# Minibinder design review: bacterial acetolactate synthase small subunit

The target is the small subunit of a bacterial acetolactate synthase.

Target sequence: MSNFNSYYNTETIRQVISVVVLNEHNVLSRIVGLFSARGYNIDSLTVAPMAESQYSRMTIVTTGDKRVIDQIVKQLNKLIPVLKVNEHKDVIEKDTVLMKFSIENDLSDIDVIARAYHGSIQNVTNEAIIVSATDSSDRIMNFIKVMEKFNPLEVVRSGIVAMER

Starting binder: SRYRDRVLRALAEVLNELIQKYNEQVSMRFDEEGDKISISVYLEGADKVRAYVEDDRLIVRVYRGDEVDEIVVDLDDDDN

Backbone model:
């Protein structure tokens, strides 16, 4: 049996990148093109217009080889509509989920799990229970997975936003 | 995959149109497991957004109250 554990000790990282861009046609396509040209997916992309300006802030989350991600960041800095790129090292990130469940579920079972993930029940009607949670993307993903046993009727996630500590 | 790249670029075009039309926070998620691609689109002020690929077109429907807006982007375009 080969020692394949040493083969999996690569520099695969999850990188959060924020970009301030001028609002121009095709700027998003050009930015996305840098990732796709290298065969990389963008796990999450959030874009918000900056108030009273022609700029937008983008939050990009990608997973892959650190060397390739570093090359993408360098190319982003060379795009003329791109004013600023931050390759975040130590971030606070927020991702919000809302989940709807049938009222047929045990409310106390849902409540216990929601509280374990620092979430809460937001609404209860004769037909449904709605819970929410806001945390890092990984914790929200785990929250959704744990809640799958309750057969959620609807799941809505916001985009990921991030700020350097 | 070449197909996933075409879908990803189409999503970028949709996000640009949503920002210009609604001037609100937008996001997408893109996940590839095996040969299955999962996509989702979020718009801050929408009740829901549905996104899917049909006949080499990305179709996105935005539901806001009683209004439904539709954005369609072809997957077969040249990068620029």
């Amino acid at each position: 049996m080969s020692n394949f554990n040493s083969y999996y000790n690569t520099e695969t990282i999850r990188q959060v990148i924020s970009v301030v861009v001028l609002n121009e046609h095709n700027v998003l396509s050009r930015i996305v093109g840098l990732f796709s040209a290298r065969g990389y997916n963008i796990d999450s992309l959030t874009v918000a217009p900056m108030a009273e300006s022609q700029y937008s802030r983008m939050t990009i989350v990608t997973t892959g080889d650190k060397r390739v991600i570093d090359q993408i960041v360098k190319q982003l800095n060379k795009l003329i509509p791109v004013l600023k790129v931050n390759e975040h090292k130590d971030v606070i990130e927020k991702d919000t989920v809302l989940m709807k469940f049938s009222i047929e579920n045990d409310l106390s079972d849902i409540d216990v799990i929601a509280r374990a993930y620092h979430g809460s029940i937001q609404n209860v009607t004769n037909e449904a229970i709605i819970v929410s949670a806001t945390d890092s993307s990984d914790r929200i993903m785990n929250f959704i997975k744990v809640m799958e046993k309750f057969n959620p009727l609807e799941v809505v996630r916001s985009g990921i936003v991030a700020m350097e500590r | 995959s070449r197909y996933r790249d075409r879908v990803l670029r189409a999503l970028a075009e949709v996000l640009n149109e949503l920002i210009q039309k609604y001037n609100e926070q937008v996001s997408m998620r893109f996940d590839e497991e095996g040969d299955k691609i999962s996509i989702s689109v979020y718009l801050e002020g929408a009740d829901k957004v549905r996104a899917y690929v049909e006949d080499d077109r990305l179709i996105v429907r935005v539901y806001r109250g009683d209004e439904v807006d539709e954005i369609v982007v072809d997957l077969d375009d040249d990068d620029n």

Every structure and every effect on binding described here is a computational prediction, not a measurement.

## Round 1: D5→N and M28→F

The binder variant with D5→N and M28→F has predicted binding on par with the starting design, which remains the current lead. N5 still rests on target S36 and adds a hydrogen bond to its backbone. In the first strand, F28 keeps methionine's packing on target I42 and L45 and its backbone pairing with L45, so an aromatic ring appears to fit. Binder L8 loses contact with target V32.

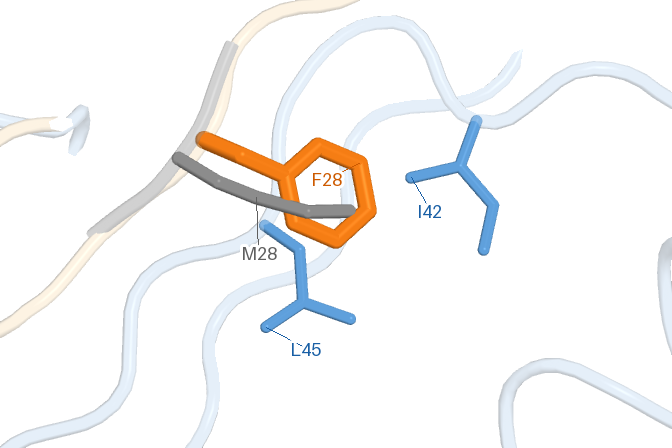
M28→F beside target I42 and L45, with the old side chain gray, the new one orange and target residues blue. These views use one predicted model apiece and draw its polar contacts as dashes; only those that persist from model to model count as bonds in the text.

## Round 2: Q25→K and M28→N

Predicted affinity after Q25→K and M28→N is sharply reduced. In the current lead, loop residue Q25 lies against target T46 and A48, and binder M28 against target I42 and L45. The variant cannot be placed reliably on the target. Polar asparagine plausibly suits those hydrophobic neighbors poorly, though the lysine may also contribute.

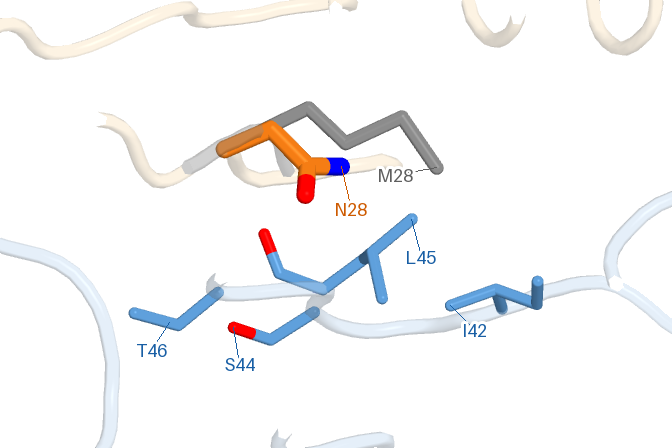
M28→N laid onto the earlier design's pose, near target I42 and L45.

## Round 3: E13→L and M28→L

Following E13→L and M28→L, the binder is expected to bind far less tightly. E13, in the first helix, only grazes target S29, while leucine preserves the hydrophobic character of binder position 28. No dependable complex emerges, and the old contacts do not explain so large a loss.

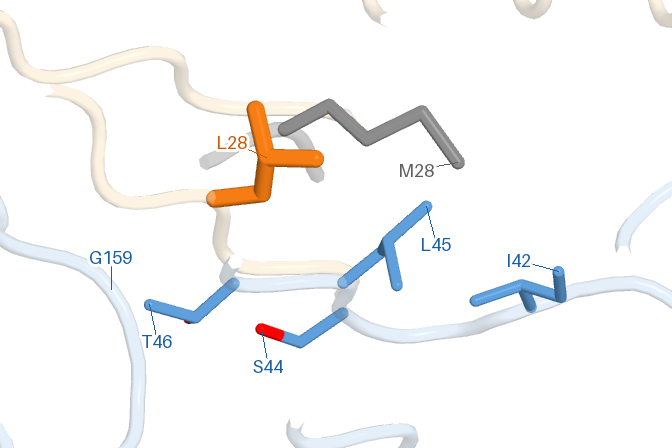
M28→L laid onto the earlier design's pose, near target I42, L45 and G159.

## Round 4: V26→Y and R29→Y

The V26→Y and R29→Y variant has much weaker modelled binding than the current lead. Binder V26 pairs with the backbone of target V47, while binder R29 forms a salt bridge with target D95, leans on R157 and hydrogen-bonds to the S158 backbone. The variant's position is uncertain. Tyrosine cannot replace the salt bridge, and a ring at position 26 may crowd the paired strands.

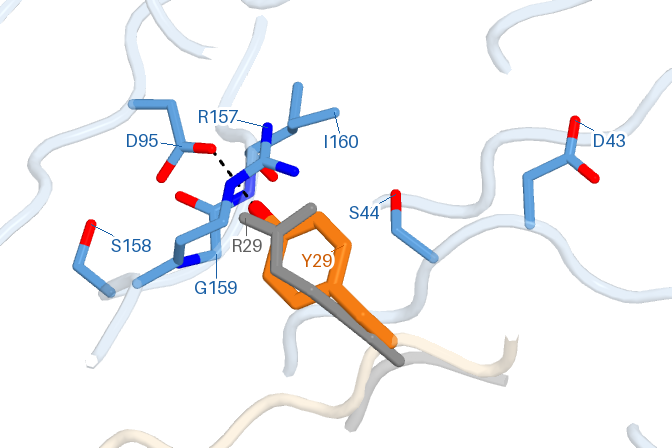
R29→Y among target D43, D95, R157 and S158.

## Round 5: I19→E and Q20→K

Computed affinity after I19→E and Q20→K falls steeply. In the current lead's first helix, I19 sits against target V47 and Q20 just reaches target H25. The variant finds no convincing placement. A carboxylate facing valine could lose water without gaining a partner, although the two mutations are not separated.

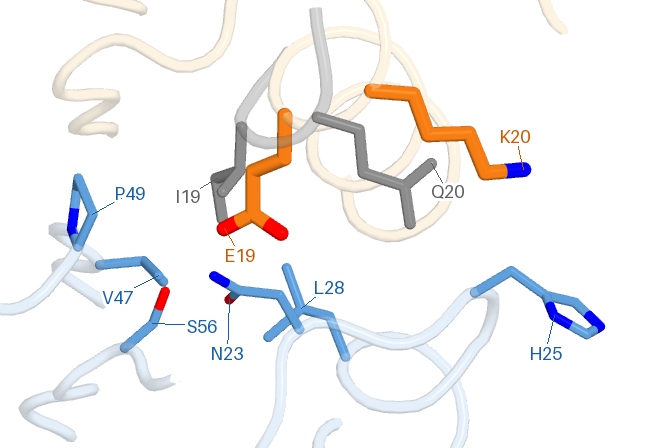
I19→E and Q20→K near target H25, L28, V47 and P49.

## Round 6: N16→D and M28→F

With N16→D and M28→F, the binder is predicted to bind more tightly, and both mutations carry forward. N16 only brushes target E24 and L28. D16 nestles against target N26 and L28, hydrogen-bonding to the backbones of L28 and S29 and to the S29 side chain. A target helix begins here, and aspartate suits the exposed amides at a helix start.

Binder F28 keeps methionine's contacts, R4 trades its hydrogen bond to target N41 for packing, and binder L8 leaves target V32. Since F28 brings no net gain alongside N5 in round 1, D16 is the likelier cause, though it is not tested alone.

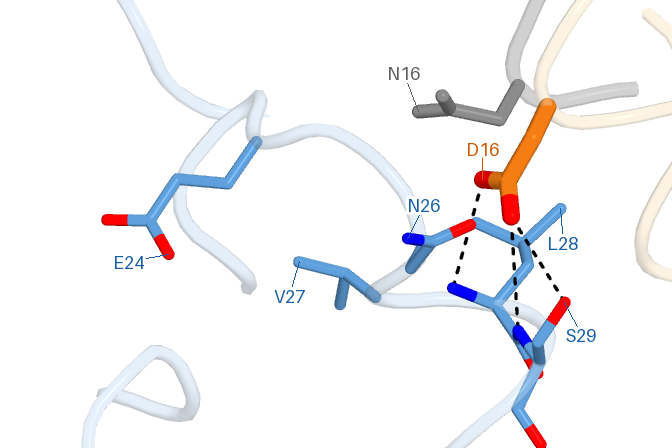
N16→D beside target N26, L28 and S29.

## Round 7: E13→S and E24→Q

The E13→S and E24→Q variant is about level with the current lead in predicted binding and is not adopted. Before and after, position 13 only skims target S29, and loop position 24 skims target V47 and P49. Neither negative charge seems important at these margins.

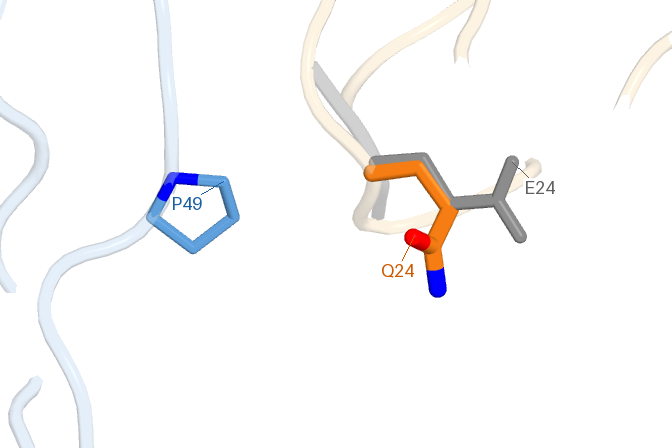
E24→Q near target P49.

## Round 8: Q20→G and E24→W

Modelled affinity after Q20→G and E24→W is greatly reduced. Glycine gives up the hydrogen bond and packing that Q20 now makes with target H25. W24 gains packing on target V47, P49 and S56, but binder I19 loses target V47, binder F30 loses target N41, and binder R4 switches partners. Glycine may loosen the helix, or the bulky indole may displace it.

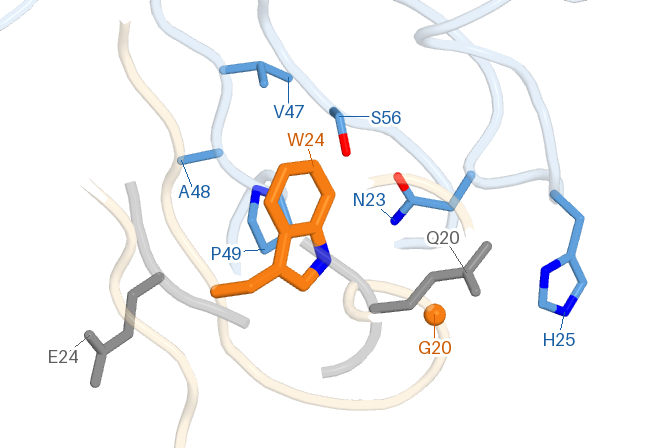
E24→W and Q20→G near target H25, V47, P49 and S56.

## Round 9: R9→L and K48→R

Following R9→L and K48→R, the binder is expected to bind about as tightly as the current lead, which stays. Helix position 9 exchanges a hydrogen bond to target S36 for hydrophobic contact with V32, perhaps an even trade. Neither lysine nor arginine at position 48, in the third strand, engages the target consistently.

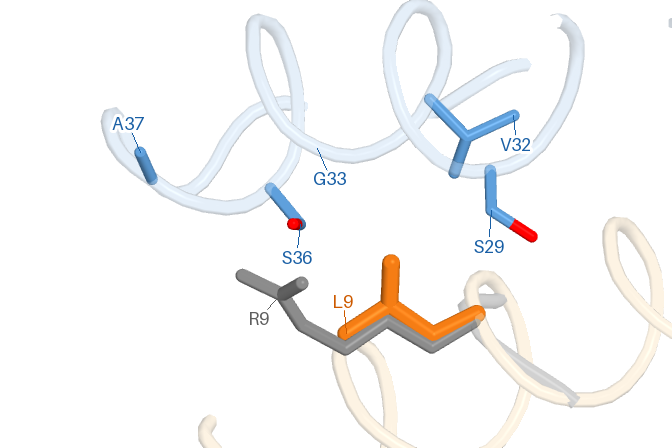
R9→L beside target V32 and S36.

## Round 10: D5→Y and E24→I

The D5→Y and E24→I variant has far weaker computed binding than the current lead. Y5 still meets target S36, and I24 remains peripheral. Despite some new packing elsewhere, binder R4 loses its hold on target G39 and N41, and binder I19 leaves target L28. The large tyrosine may disturb neighboring R4 in a way that the smaller asparagine of round 1 does not, but I24 could also be responsible.

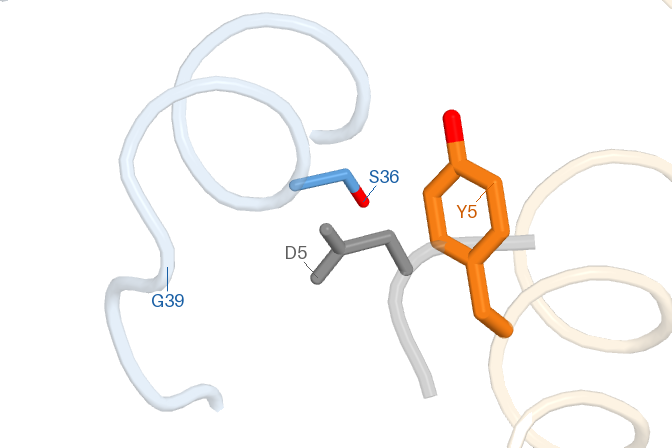
D5→Y near target S36 and G39.

## Round 11: Q20→L and Y42→L

Predicted affinity after Q20→L and Y42→L is reduced. L20 touches target E24 and H25 but cannot make glutamine's hydrogen bond to H25. In the second strand, Y42 spans target V156, R157 and S158, whereas L42 misses R157. Either loss could account for the decline.

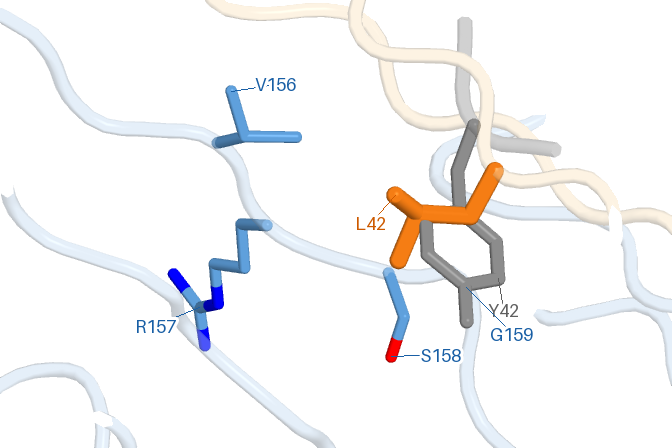
Y42→L beside target V156, R157 and S158.

## Round 12: I19→L and N23→V

With I19→L and N23→V, the binder is predicted to bind much less tightly. I19 contacts target L28 and V47, while L19 retains only V47. In the loop, N23 rests on target P49, which V23 hardly reaches. Binder R4 again loses target G39 and N41. These modest changes in shape may alter how the whole helix sits.

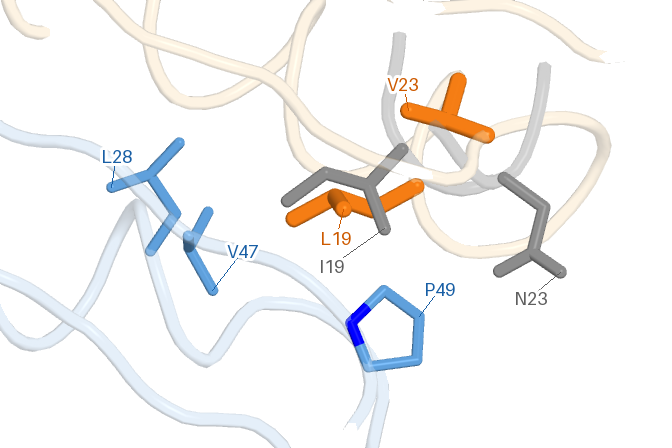
I19→L and N23→V near target L28, V47 and P49.

## Round 13: A12→E and F30→D

The A12→E and F30→D variant has much weaker predicted binding than the current lead. A12 tucks against target L28, S29 and V32, and binder F30 covers target N41 while pairing with the D43 backbone. No reliable arrangement is found for the variant. Glutamate is probably too large and charged for alanine's niche, and aspartate may repel target D43.

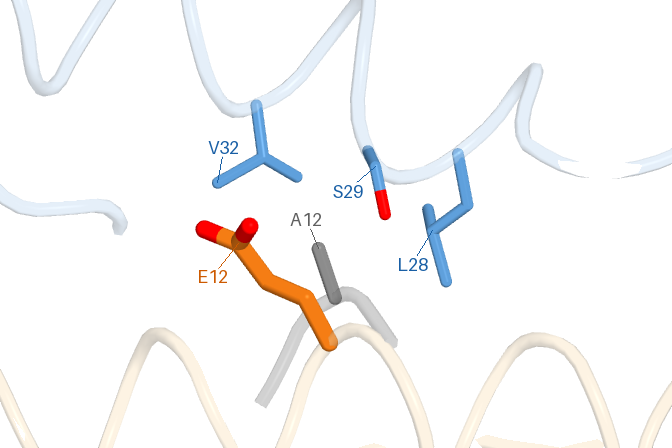
A12→E facing target L28, S29 and V32.

## Round 14: L15→V and V26→A

Computed affinity after L15→V and V26→A is essentially unchanged, so the current lead stays. V15 keeps leucine's contact with target L28 and adds V47. A26 loses packing on target V47 but retains the backbone hydrogen bond, suggesting that pairing matters more than packing here. Binder D16 also sheds its bond to the target S29 side chain without evident net cost.

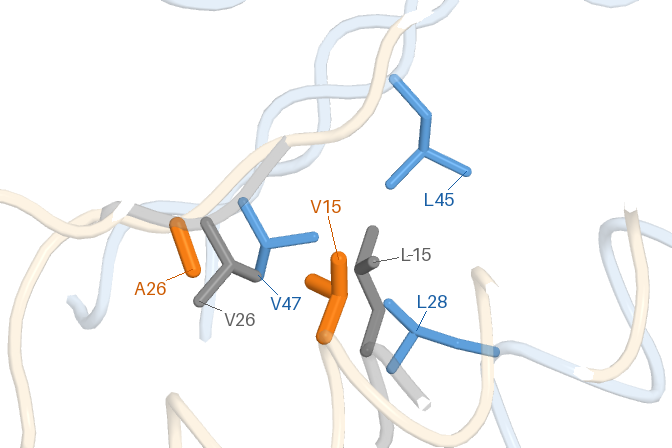
V26→A and L15→V near target L28, L45 and V47.

## Round 15: A12→P and F30→H

Following A12→P and F30→H, the binder is expected to bind far less tightly. P12 keeps alanine's partners, and H30 keeps phenylalanine's while adding packing on target D43. However, binder R4 loses target G39 and N41, and binder L15 loses target L28. These losses along the helix fit a distortion by proline, although histidine cannot be excluded.

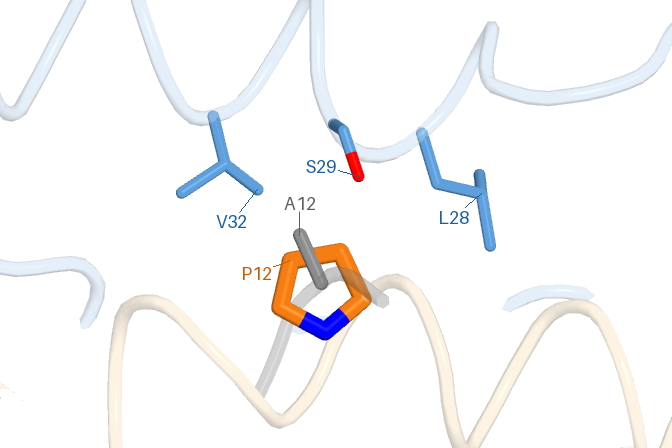
A12→P facing target L28, S29 and V32.

## Round 16: K48→F and V49→T

The K48→F and V49→T variant has stronger predicted binding and becomes the current lead. Neither original residue holds a lasting contact. F48 now lies across target L98, E154 and V156, while T49 only grazes the last two. Nearby, binder S40 gains a hydrogen bond to the target R157 backbone, and binder Y42 reaches target T96. The ring plausibly covers a partly hydrophobic surface that lysine and arginine leave unused, outweighing some packing lost at binder positions 16, 19 and 26.

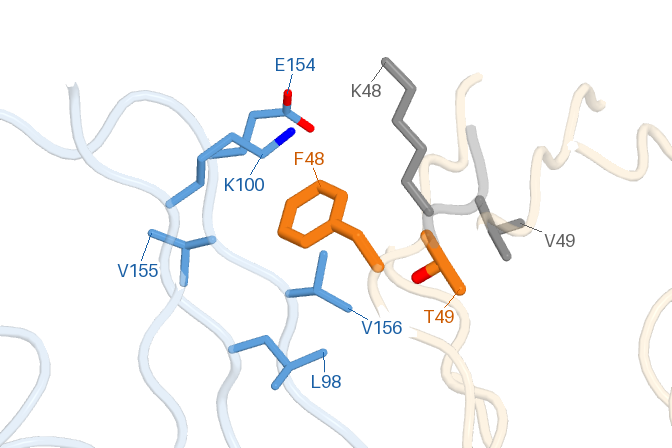
K48→F and V49→T beside target L98, E154 and V156.

## Round 17: D31→E and F48→K

Modelled affinity after D31→E and F48→K is reduced, and neither mutation is kept. Position 31 loses only a faint contact with target N41. K48 leaves target L98 and scarcely reaches E154 and V156, and the recent gains at binder S40 and Y42 disappear. With T49 still present, this supports F48 as the useful mutation of round 16, although E31 prevents a clean test.

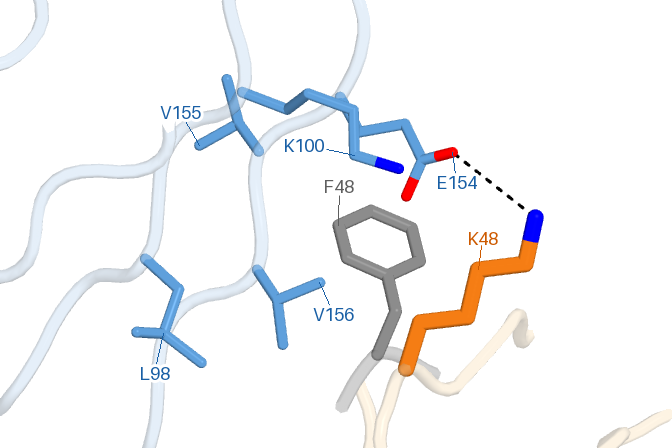
F48→K beside target L98, E154 and V156.

## What the predictions favor

The best design comes from round 16. It carries N16→D, M28→F, K48→F and V49→T, and has a confidently modelled interface and far stronger predicted binding than the start.

Final binder: SRYRDRVLRALAEVLDELIQKYNEQVSFRFDEEGDKISISVYLEGADFTRAYVEDDRLIVRVYRGDEVDEIVVDLDDDDN

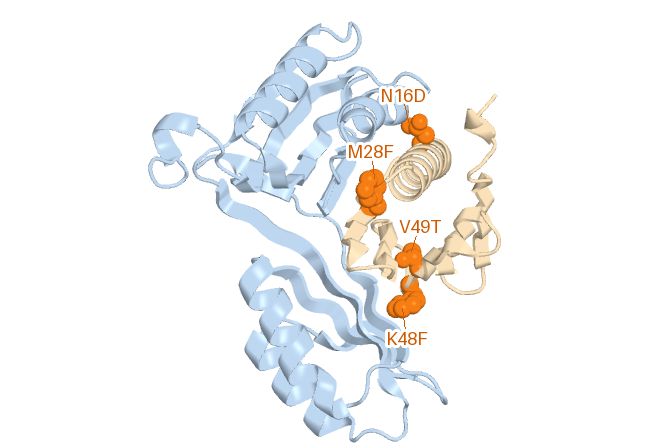
The final complex, with the target pale blue, the binder pale orange and side chains that differ from the start as orange spheres.

The predictions favor a binder strand whose positions 26, 28 and 30 pair with the backbones of target V47, L45 and D43. Valine or alanine fits at 26, phenylalanine or methionine at 28, and phenylalanine at 30, with arginine at 29 reaching target D95.

On the binder helix, they favor R4 against target G39 and N41, a small alanine at 12, aspartate at 16 and isoleucine at 19. D16 sits by target L28, though its hydrogen bonds are not firm features of the final model. On the neighboring strands, aromatic residues at 42 and 48 extend the interface over target T96, L98, V156 and S158.

Because the mutations come in pairs, the cautions are inferences. The predictions argue against charge at binder positions 12 and 19, proline or glycine in the contacting helix, tyrosine at 5, 26 or 29, bulky hydrophobic residues at 24, and polar replacements at 28 or 30. Even leucine at 19 or 28 should not be assumed safe, since each appears in a variant with far weaker predicted binding.